# A nanobody against a helical face of a Penicillium BTB domain-containing protein

The surface covered by the nanobody lay across several helices of a BTB domain-containing protein from Penicillium. Leucines and aromatic rings formed a nonpolar patch, bordered by amide side chains, a glutamate and a cluster of basic residues.

The target sequence was: MQTAAAAFMKEPSACDEGLGDIALVHAKVYCFAHQFLFSRLENLALQRLTQLLLKCDTPTDPFFLGLADAIRLVYGATPKSKPNDPARELLSQYVALKYTILPEETMRALIAEGGDFMLDVTCKLARRMSISGTSTQSLEGLIDELEMNVSRLEQHSENQACLLKRAEEEILEWESWNRGISAKHKKAKRMVAPFEFSATHENSA

The starting nanobody was: QVQLQESGGGLVQPGGSLRLSCAASGTDDPPILLGWYRQAPGKERELVASIDIGGNTNYAESVEGRFTISRDNVKNTLYLQMNSLKPEDTAMYYCRDYFTGSWGQGTQVTVSS

Predicted complex (target, then binder):
Amino acid sequence: MQTAAAAFMKEPSACDEGLGDIALVHAKVYCFAHQFLFSRLENLALQRLTQLLLKCDTPTDPFFLGLADAIRLVYGATPKSKPNDPARELLSQYVALKYTILPEETMRALIAEGGDFMLDVTCKLARRMSISGTSTQSLEGLIDELEMNVSRLEQHSENQACLLKRAEEEILEWESWNRGISAKHKKAKRMVAPFEFSATHENSA
Amino acid sequence: QVQLQESGGGLVQPGGSLRLSCAASGTDDPPILLGWYRQAPGKERELVASIDIGGNTNYAESVEGRFTISRDNVKNTLYLQMNSLKPEDTAMYYCRDYFTGSWGQGTQVTVSS
């Protein structure tokens, strides 16, 4: 029989090493109990998974790697239903709530896999963005504008570096030509060689 | 963002009953884990009962058998039925959504003769 203390936590705590493996174990028990209609075991597994997720306020890479496997297992072992399966709701709401702080590599893998899990998460994220005081479209527009500005500044910087390099090369060529003209003038005495300075290099970027 | 509003508190004699309600708004998703807390004057806030999305409930030892937590997912409302009330149940009662960290504003329950 479960005590009230087992369900309650005072405050969020950091994720411990190995909690991802424990999350996967609870998911396995849940799916087993679900498949064989062991209602009490199913409820216990759901309870344990819920408590574990509450402990993990800031998911670490090892934790989320194991949780991703739990997500794959639950979504592979349960049918789409209305109302949605309780474990599916738990996992998708947790991911949507923590979305901005989840380890990127594992989340990208889940996104690429798609499926019912990503449908659940995407719907929840869309509602969250709709409630926000700032329009998602407005923020995406600003991000696109800033990225475009960064690209322009990078291209400008590259162009200026190229112009500087060309100007340095032109100065060296002019110095070499000028030195040769001076040497010929000393030897020939009567010859005045044309002095040519190329101004076209600085405008060819 | 979940908004929580408690109601149903009041003054009651020992042995009486009250039913608290907590209405959740600001989301269509069923809350994963909801709870009732209470805080008596000069004491720390303590957990009274909780209920998860699967319907699993847990109770503090001091209220087990007397209090019943339930939820209505259609109305998105959490309830606490309090029976056989004692003077030591006098407190401000709060609901909490564990996953969002949201708290309600509280409703006062006073048990006195």

All structures and effects described here were computed from predicted models of the interface, and none was measured. Residues are numbered sequentially along each chain, without an antibody scheme. Every change was made in the binder, and each mutant was built on and compared with the running best, initially the starting design.

## CDR1 and CDR3 against the basic cluster and the leucines

The change p.Asp29Glu gave a large predicted loss. In CDR1, Asp29 had formed salt bridges with target Lys124 and Arg127 and rested against target Gln93, close to the like charge of target Glu89. The mutant could not be placed reliably on the target. Glutamate keeps the charge but adds a methylene, so the reach of the carboxylate may have mattered among these mixed charges.

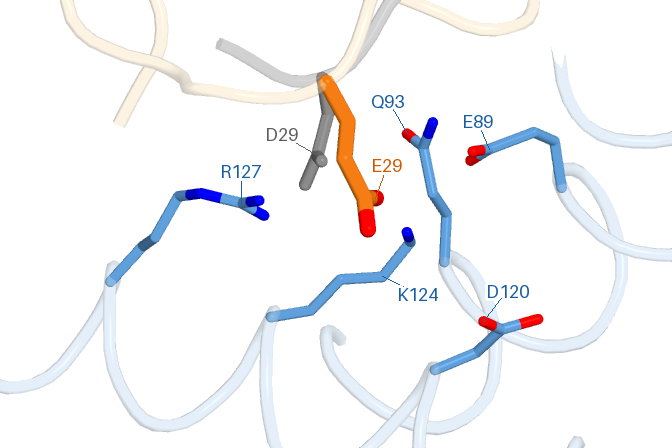
The change p.Asp29Glu is laid onto the earlier pose, with the old side chain gray, the new one orange, and target residues including Glu89, Lys124 and Arg127 blue. Each close-up shows one of several predicted models, with close polar atoms joined by dashes; the discussion ignores those that don't recur across predictions.

A large predicted loss followed p.Asp29Tyr+p.Asp52Ser+p.Phe99Tyr. Binder Asp52 had only grazed target Leu46 and Gln47, whereas Phe99 of CDR3 had nestled among target Thr50, Leu53, Leu54, Leu90, Tyr94 and Leu97. No dependable model of the complex emerged. Removing the charge at position 29 or bringing a hydroxyl into a nonpolar pocket could each have been costly, but their effects were not separated.

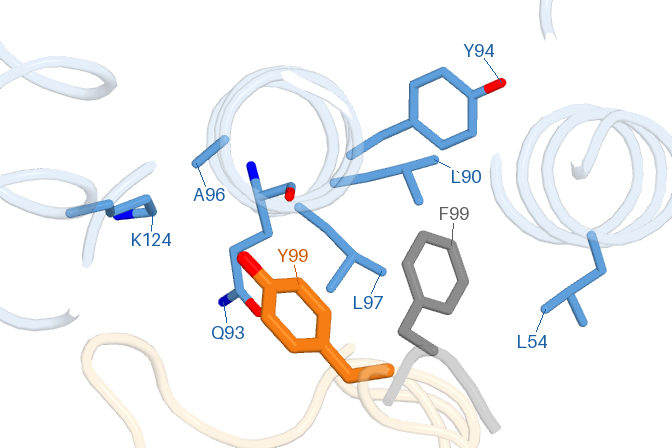
The change p.Phe99Tyr is superimposed on the earlier pose, among target Leu54, Leu90, Tyr94 and Leu97.

## CDR2 and the target's N-terminal side

With p.Asn58Met came a predicted gain, and this mutant became the running best. Binder Asn58 had leaned on target Ala4, while methionine reached target Phe8 and Gln47. A longer, flexible, nonpolar side chain probably suited the aromatic ring better than a short amide did.

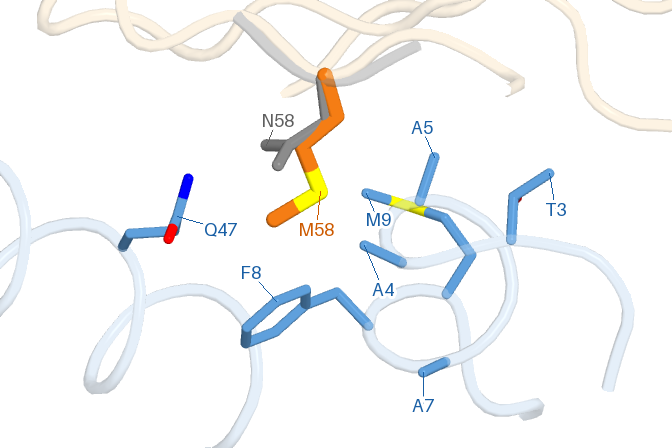
The change p.Asn58Met is shown beside target Ala4, Phe8 and Gln47.

The mutant p.Gly54Asn showed a large predicted loss. Binder Gly54 had lain just within reach of target Asn43 and Leu46, and with asparagine the binder's placement became uncertain. Glycine needs little room and allows unusual backbone angles, either of which may have helped this version of the loop.

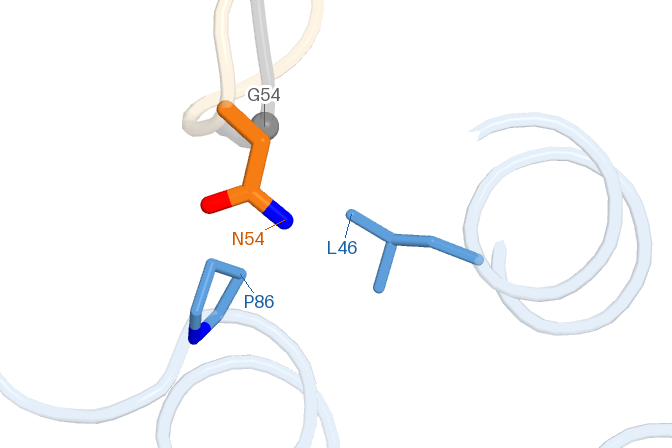
The change p.Gly54Asn is laid onto the earlier pose near target Leu46 and Pro86.

## CDR3 on the nonpolar patch

For p.Phe99Ile, the outcome was a large predicted loss. The ring of binder Phe99 had contacted target Leu54, Leu90, Tyr94 and Leu97, and the mutant found no convincing position on the target. Isoleucine is also hydrophobic, but shorter and branched, which suggested that the pocket depended on the reach and flat shape of the ring.

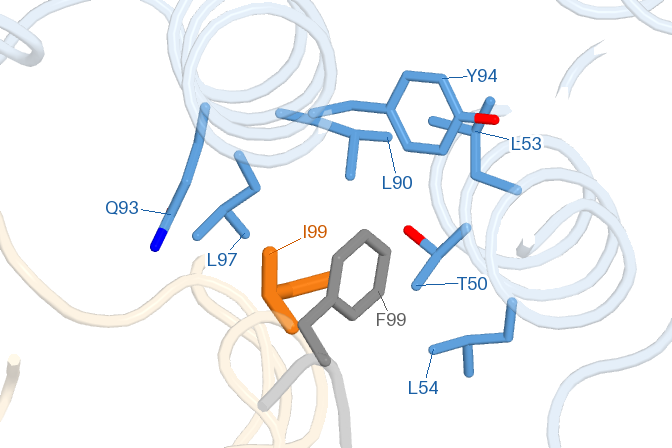
The change p.Phe99Ile is shown among target Leu54, Leu90, Tyr94 and Leu97.

The neighbouring change p.Tyr98Ile produced a predicted gain and was carried forward with Met58. Tyrosine had pressed against target Leu54, whereas isoleucine only brushed that residue and target Phe8. Meanwhile, binder Phe99 picked up a contact with target Gln93. The benefit may therefore have been indirect, with a smaller neighbour letting the ring settle differently.

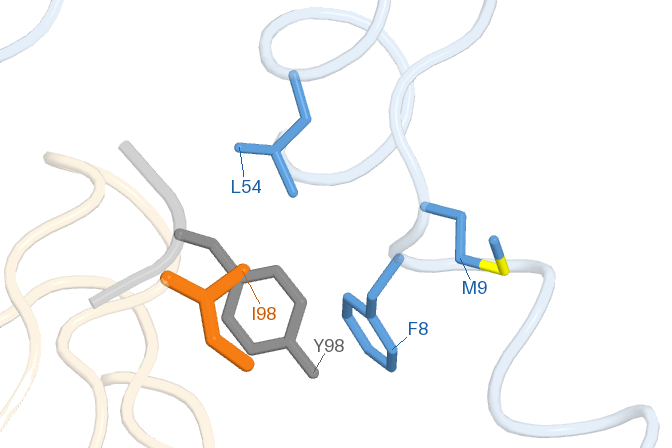
The change p.Tyr98Ile appears with target Phe8, Met9 and Leu54.

## CDR2 along the helix bearing target Asn43 and Leu46

The combination p.Pro30Thr+p.Asp52Leu+p.Gly54Asn left the prediction essentially unchanged and was not kept. Binder Thr30 preserved proline's backbone hydrogen bond to target Gln93 but gave up its contact with target Glu89. Leu52 lay against target Leu46, Gln47 and Thr50, where aspartate had only skimmed the glutamine. Asn54 hydrogen-bonded to target Asn43 and touched target Leu46, while binder Asn56 lost contact with target Gln47. The added and lost interactions may have roughly cancelled.

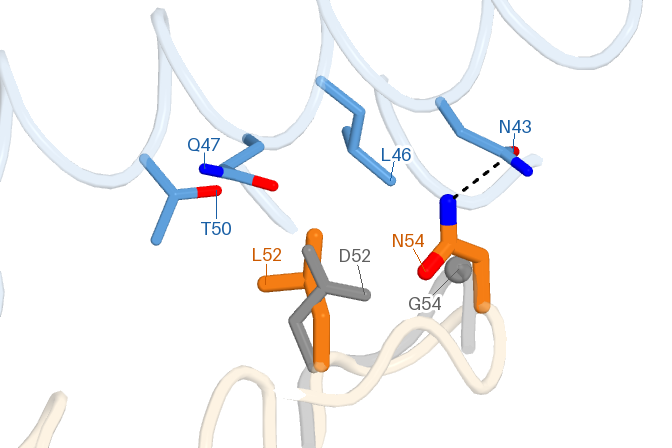
The changes p.Asp52Leu and p.Gly54Asn are shown with target Asn43, Leu46, Gln47 and Thr50.

Made alone on the running best, which now carried Ile98, p.Gly54Asn caused a large predicted loss. Glycine's light contact with target Asn43 and Leu46 gave way to a complex too uncertain to interpret. The tolerance of asparagine in the preceding mutant apparently depended on the accompanying changes.

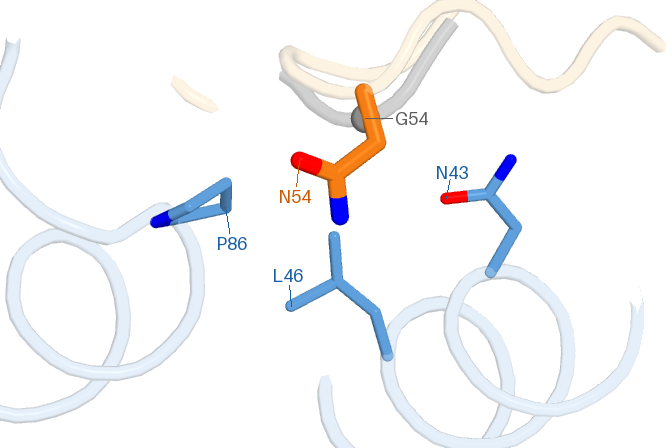
The change p.Gly54Asn is overlaid on the earlier pose beside target Asn43, Leu46 and Pro86.

On its own, p.Asp52Leu led to a large predicted loss. Binder Asp52 had scarcely met target Gln47, yet its replacement left no trustworthy pose. So faint a contact did not explain the result, although aspartate might have helped to shape the loop.

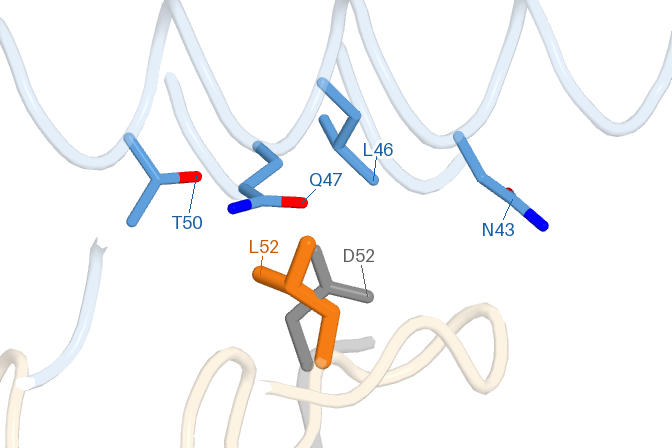
The change p.Asp52Leu is drawn beside target Leu46, Gln47 and Thr50.

The mutant p.Asp28Gly+p.Asp52Leu+p.Gly54Asn suffered a large predicted loss. Binder Leu52 again met target Leu46, Gln47 and Thr50, Asn54 hydrogen-bonded to target Asn43, and Asn56 let go of target Gln47. Gly28 made no lasting contact in place of aspartate's salt bridge to target Arg127. This mutant differed from the roughly neutral combination at both positions 28 and 30, so the missing bridge could not be singled out as the cause.

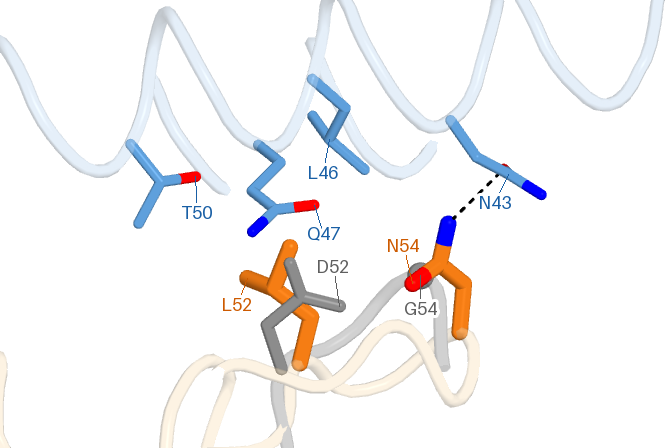
The changes p.Asp52Leu and p.Gly54Asn appear alongside target Asn43, Leu46, Gln47 and Thr50.

## CDR1 around target Glu89 and Gln93

The combination p.Asp28Gly+p.Pro30Thr+p.Thr57Gln brought a predicted gain, and all three changes entered the running best. Binder position 28 traded its salt bridge with target Arg127 for a glancing contact. Thr30 kept the backbone hydrogen bond to target Gln93 without proline's packing against target Glu89, and position 57 had no consistent partner before or after. These contacts did not account for the gain, and no single change could be credited. The salt bridge from position 28 was, however, dispensable in this setting.

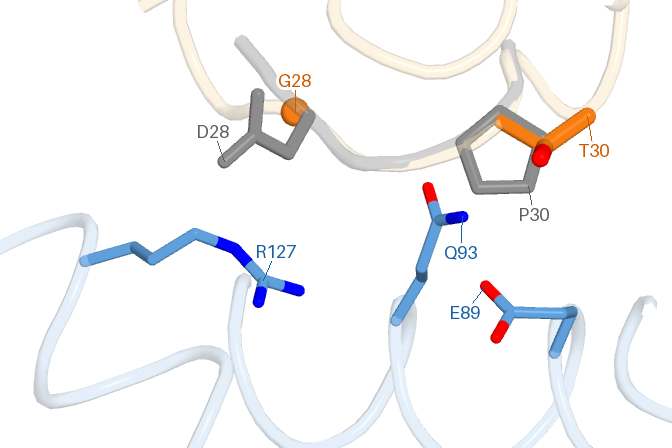
The changes p.Pro30Thr and p.Asp28Gly are shown with target Glu89, Gln93 and Arg127.

The change p.Ile32Phe resulted in a large predicted loss. Binder Ile32 had fitted against target Glu89, Leu90 and Gln93. Phenylalanine kept those partners and added target Leu46 and Pro86, while Phe99 gained target Thr50 and Leu53. Binder Asp29 moved clear of target Glu89, but lost its packing against target Lys124 and its salt bridge to target Arg127. The bulkier ring seemed to gain local contact at the expense of the charged interactions nearby.

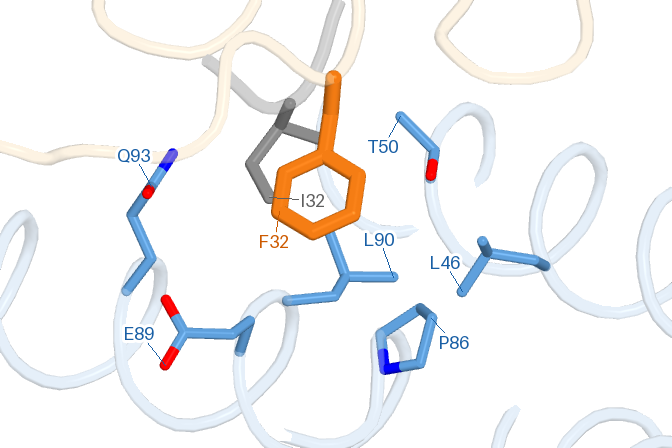
The change p.Ile32Phe is shown among target Leu46, Pro86, Glu89, Leu90 and Gln93.

## The base of CDR2 opposite target Phe8

For p.Ser50Val, the result was a predicted loss. In the running best, Ser50 had no persistent contact with the target. Valine touched target Phe8, and binder Leu33 gained a contact with target Leu54. The extra packing left the loss unexplained, though a branched side chain might have crowded its neighbours within the binder.

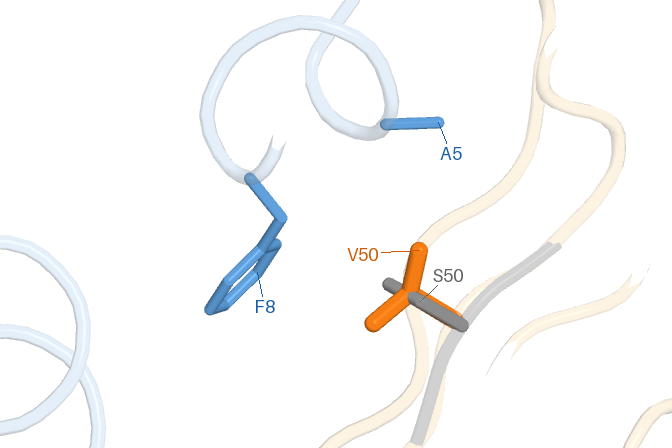
The change p.Ser50Val is shown near target Ala5 and Phe8, with the old binder laid onto the new pose.

## The three loops across the helical face

A large predicted loss accompanied p.Asp29Phe+p.Gly54Asn+p.Thr100Gly. Binder Phe29 lay against target Cys123, Lys124 and Arg127 but could not replace aspartate's salt bridges. Asn54 went beyond glycine's faint contacts, hydrogen-bonding to target Asn43 and meeting target Leu46 and Pro86. Position 100 only grazed target Leu97 in either form. The missing charge was a plausible cause, but asparagine at position 54 had also been costly by itself.

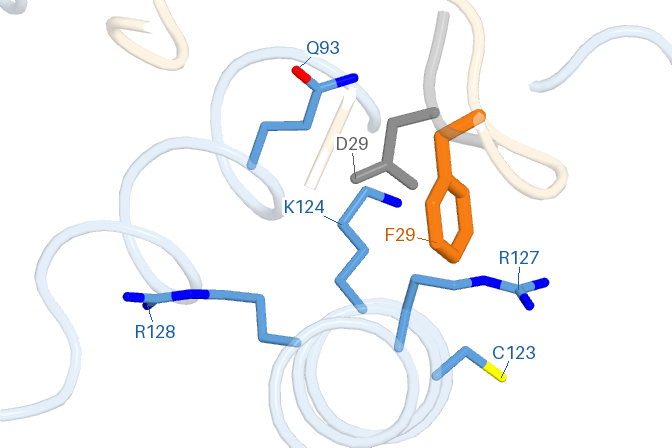
The change p.Asp29Phe is drawn with target Cys123, Lys124 and Arg127.

The mutant p.Gly28Tyr+p.Ile98Val+p.Phe99Asp incurred a large predicted loss. Neither Tyr28 nor Val98 engaged the target steadily, whereas Gly28 had brushed target Arg127 and Ile98 had by then settled against target Leu54. Asp99 hydrogen-bonded to target Gln93 and touched target Leu97, abandoning the rest of the ring's pocket. The binder shifted: Ile32 reached target Leu54 and Tyr94, Asp52 reached target Thr50, and both Asp29 and Thr30 lost their hold on target Gln93. A carboxylate is costly to bury among leucines, which probably contributed, although that change was not isolated.

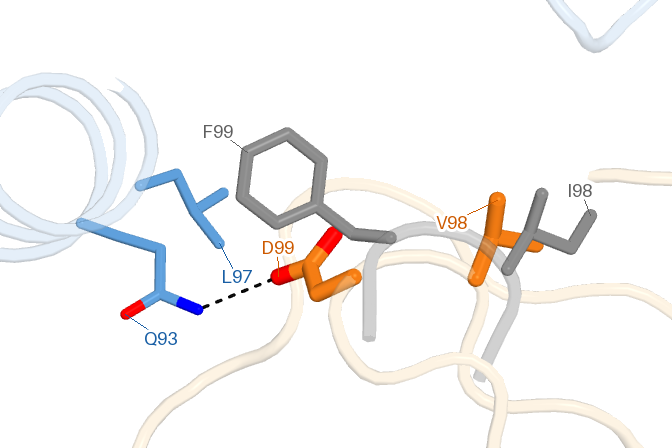
The changes p.Phe99Asp and p.Ile98Val appear with target Gln93 and Leu97, with the old binder laid onto the new pose.

With p.Thr30Pro+p.Gly54Asn+p.Met58Asn there was a large predicted loss. Binder Pro30 regained contact with target Glu89 but lacked the backbone hydrogen bond to target Gln93, and Asn58 lost methionine's contact with target Ala4. Asn54 lay against target Leu46 and Pro86, and both it and binder Asn56 gained hydrogen bonds to target Asn43. Such bonds may have added little, since exposed amides already bond well with water.

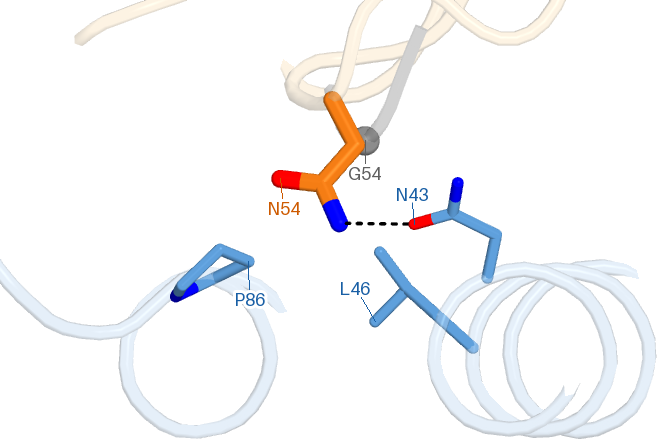
The change p.Gly54Asn is shown beside target Asn43, Leu46 and Pro86.

The change p.Ile32Leu gave a predicted loss. Leucine retained target Leu90 and Gln93 as partners but no longer met target Glu89. Binder Ile53 also parted from target Pro86, and Phe99 exchanged target Leu90 and Gln93 for target Leu53. Merely moving a branch point thus altered contacts in all three loops. Together with the phenylalanine mutant, this suggested that position 32 was sensitive to shape as well as size.

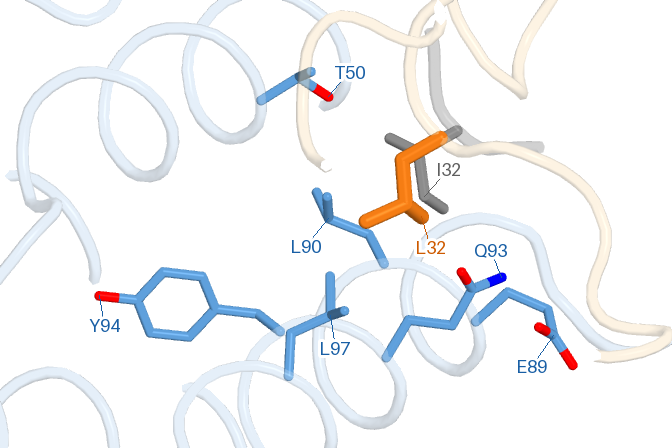
The change p.Ile32Leu is shown among target Glu89, Leu90, Gln93 and Tyr94.

## The interface as a whole

The best design overall carried p.Asp28Gly+p.Pro30Thr+p.Thr57Gln+p.Asn58Met+p.Tyr98Ile. It showed a large predicted gain over the start, and its interface was modelled with confidence.

Its sequence was: QVQLQESGGGLVQPGGSLRLSCAASGTGDTPILLGWYRQAPGKERELVASIDIGGNQMYAESVEGRFTISRDNVKNTLYLQMNSLKPEDTAMYYCRDIFTGSWGQGTQVTVSS

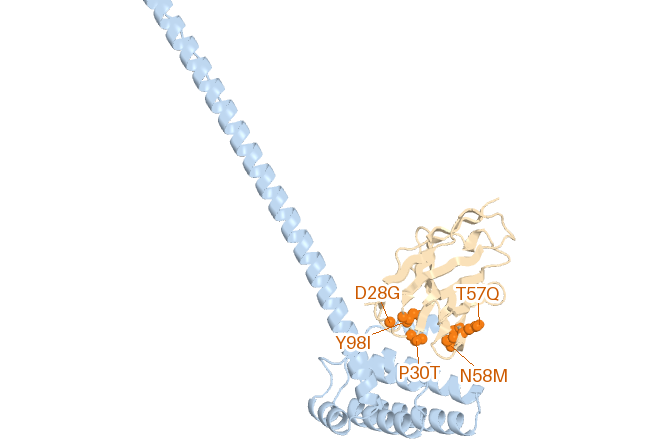
The whole final complex is shown with the target pale blue, the binder pale orange, and side chains that differ from the start as orange spheres.

The predictions favored a binder anchored by three residues present from the start. These were the short carboxylate of Asp29 against target Lys124 and Arg127, the beta-branched Ile32 against target Glu89, Leu90 and Gln93, and the nonpolar ring of Phe99 among target Leu54, Leu90, Tyr94 and Leu97. Around them, the models preferred a flexible, nonpolar methionine at binder position 58, near the target's N-terminal helix, and isoleucine over tyrosine at 98. Binder Gly28, Thr30 and Gln57 were favored as a set, with the backbone at position 30 hydrogen-bonded to target Gln93.

The predictions argued against lengthening the acid at binder position 29, enlarging or rebranching position 32, replacing the ring at 99 with isoleucine, or placing valine at 50. Aromatic residues at 29 and polar groups at 99 also fared poorly, though they were tried only in combinations. Binder Asp52 and Gly54 were best retained despite their faint contacts, since leucine and asparagine there at most broke even. On this surface, the predictions favored preserving the fit of the anchors over simply adding contacts.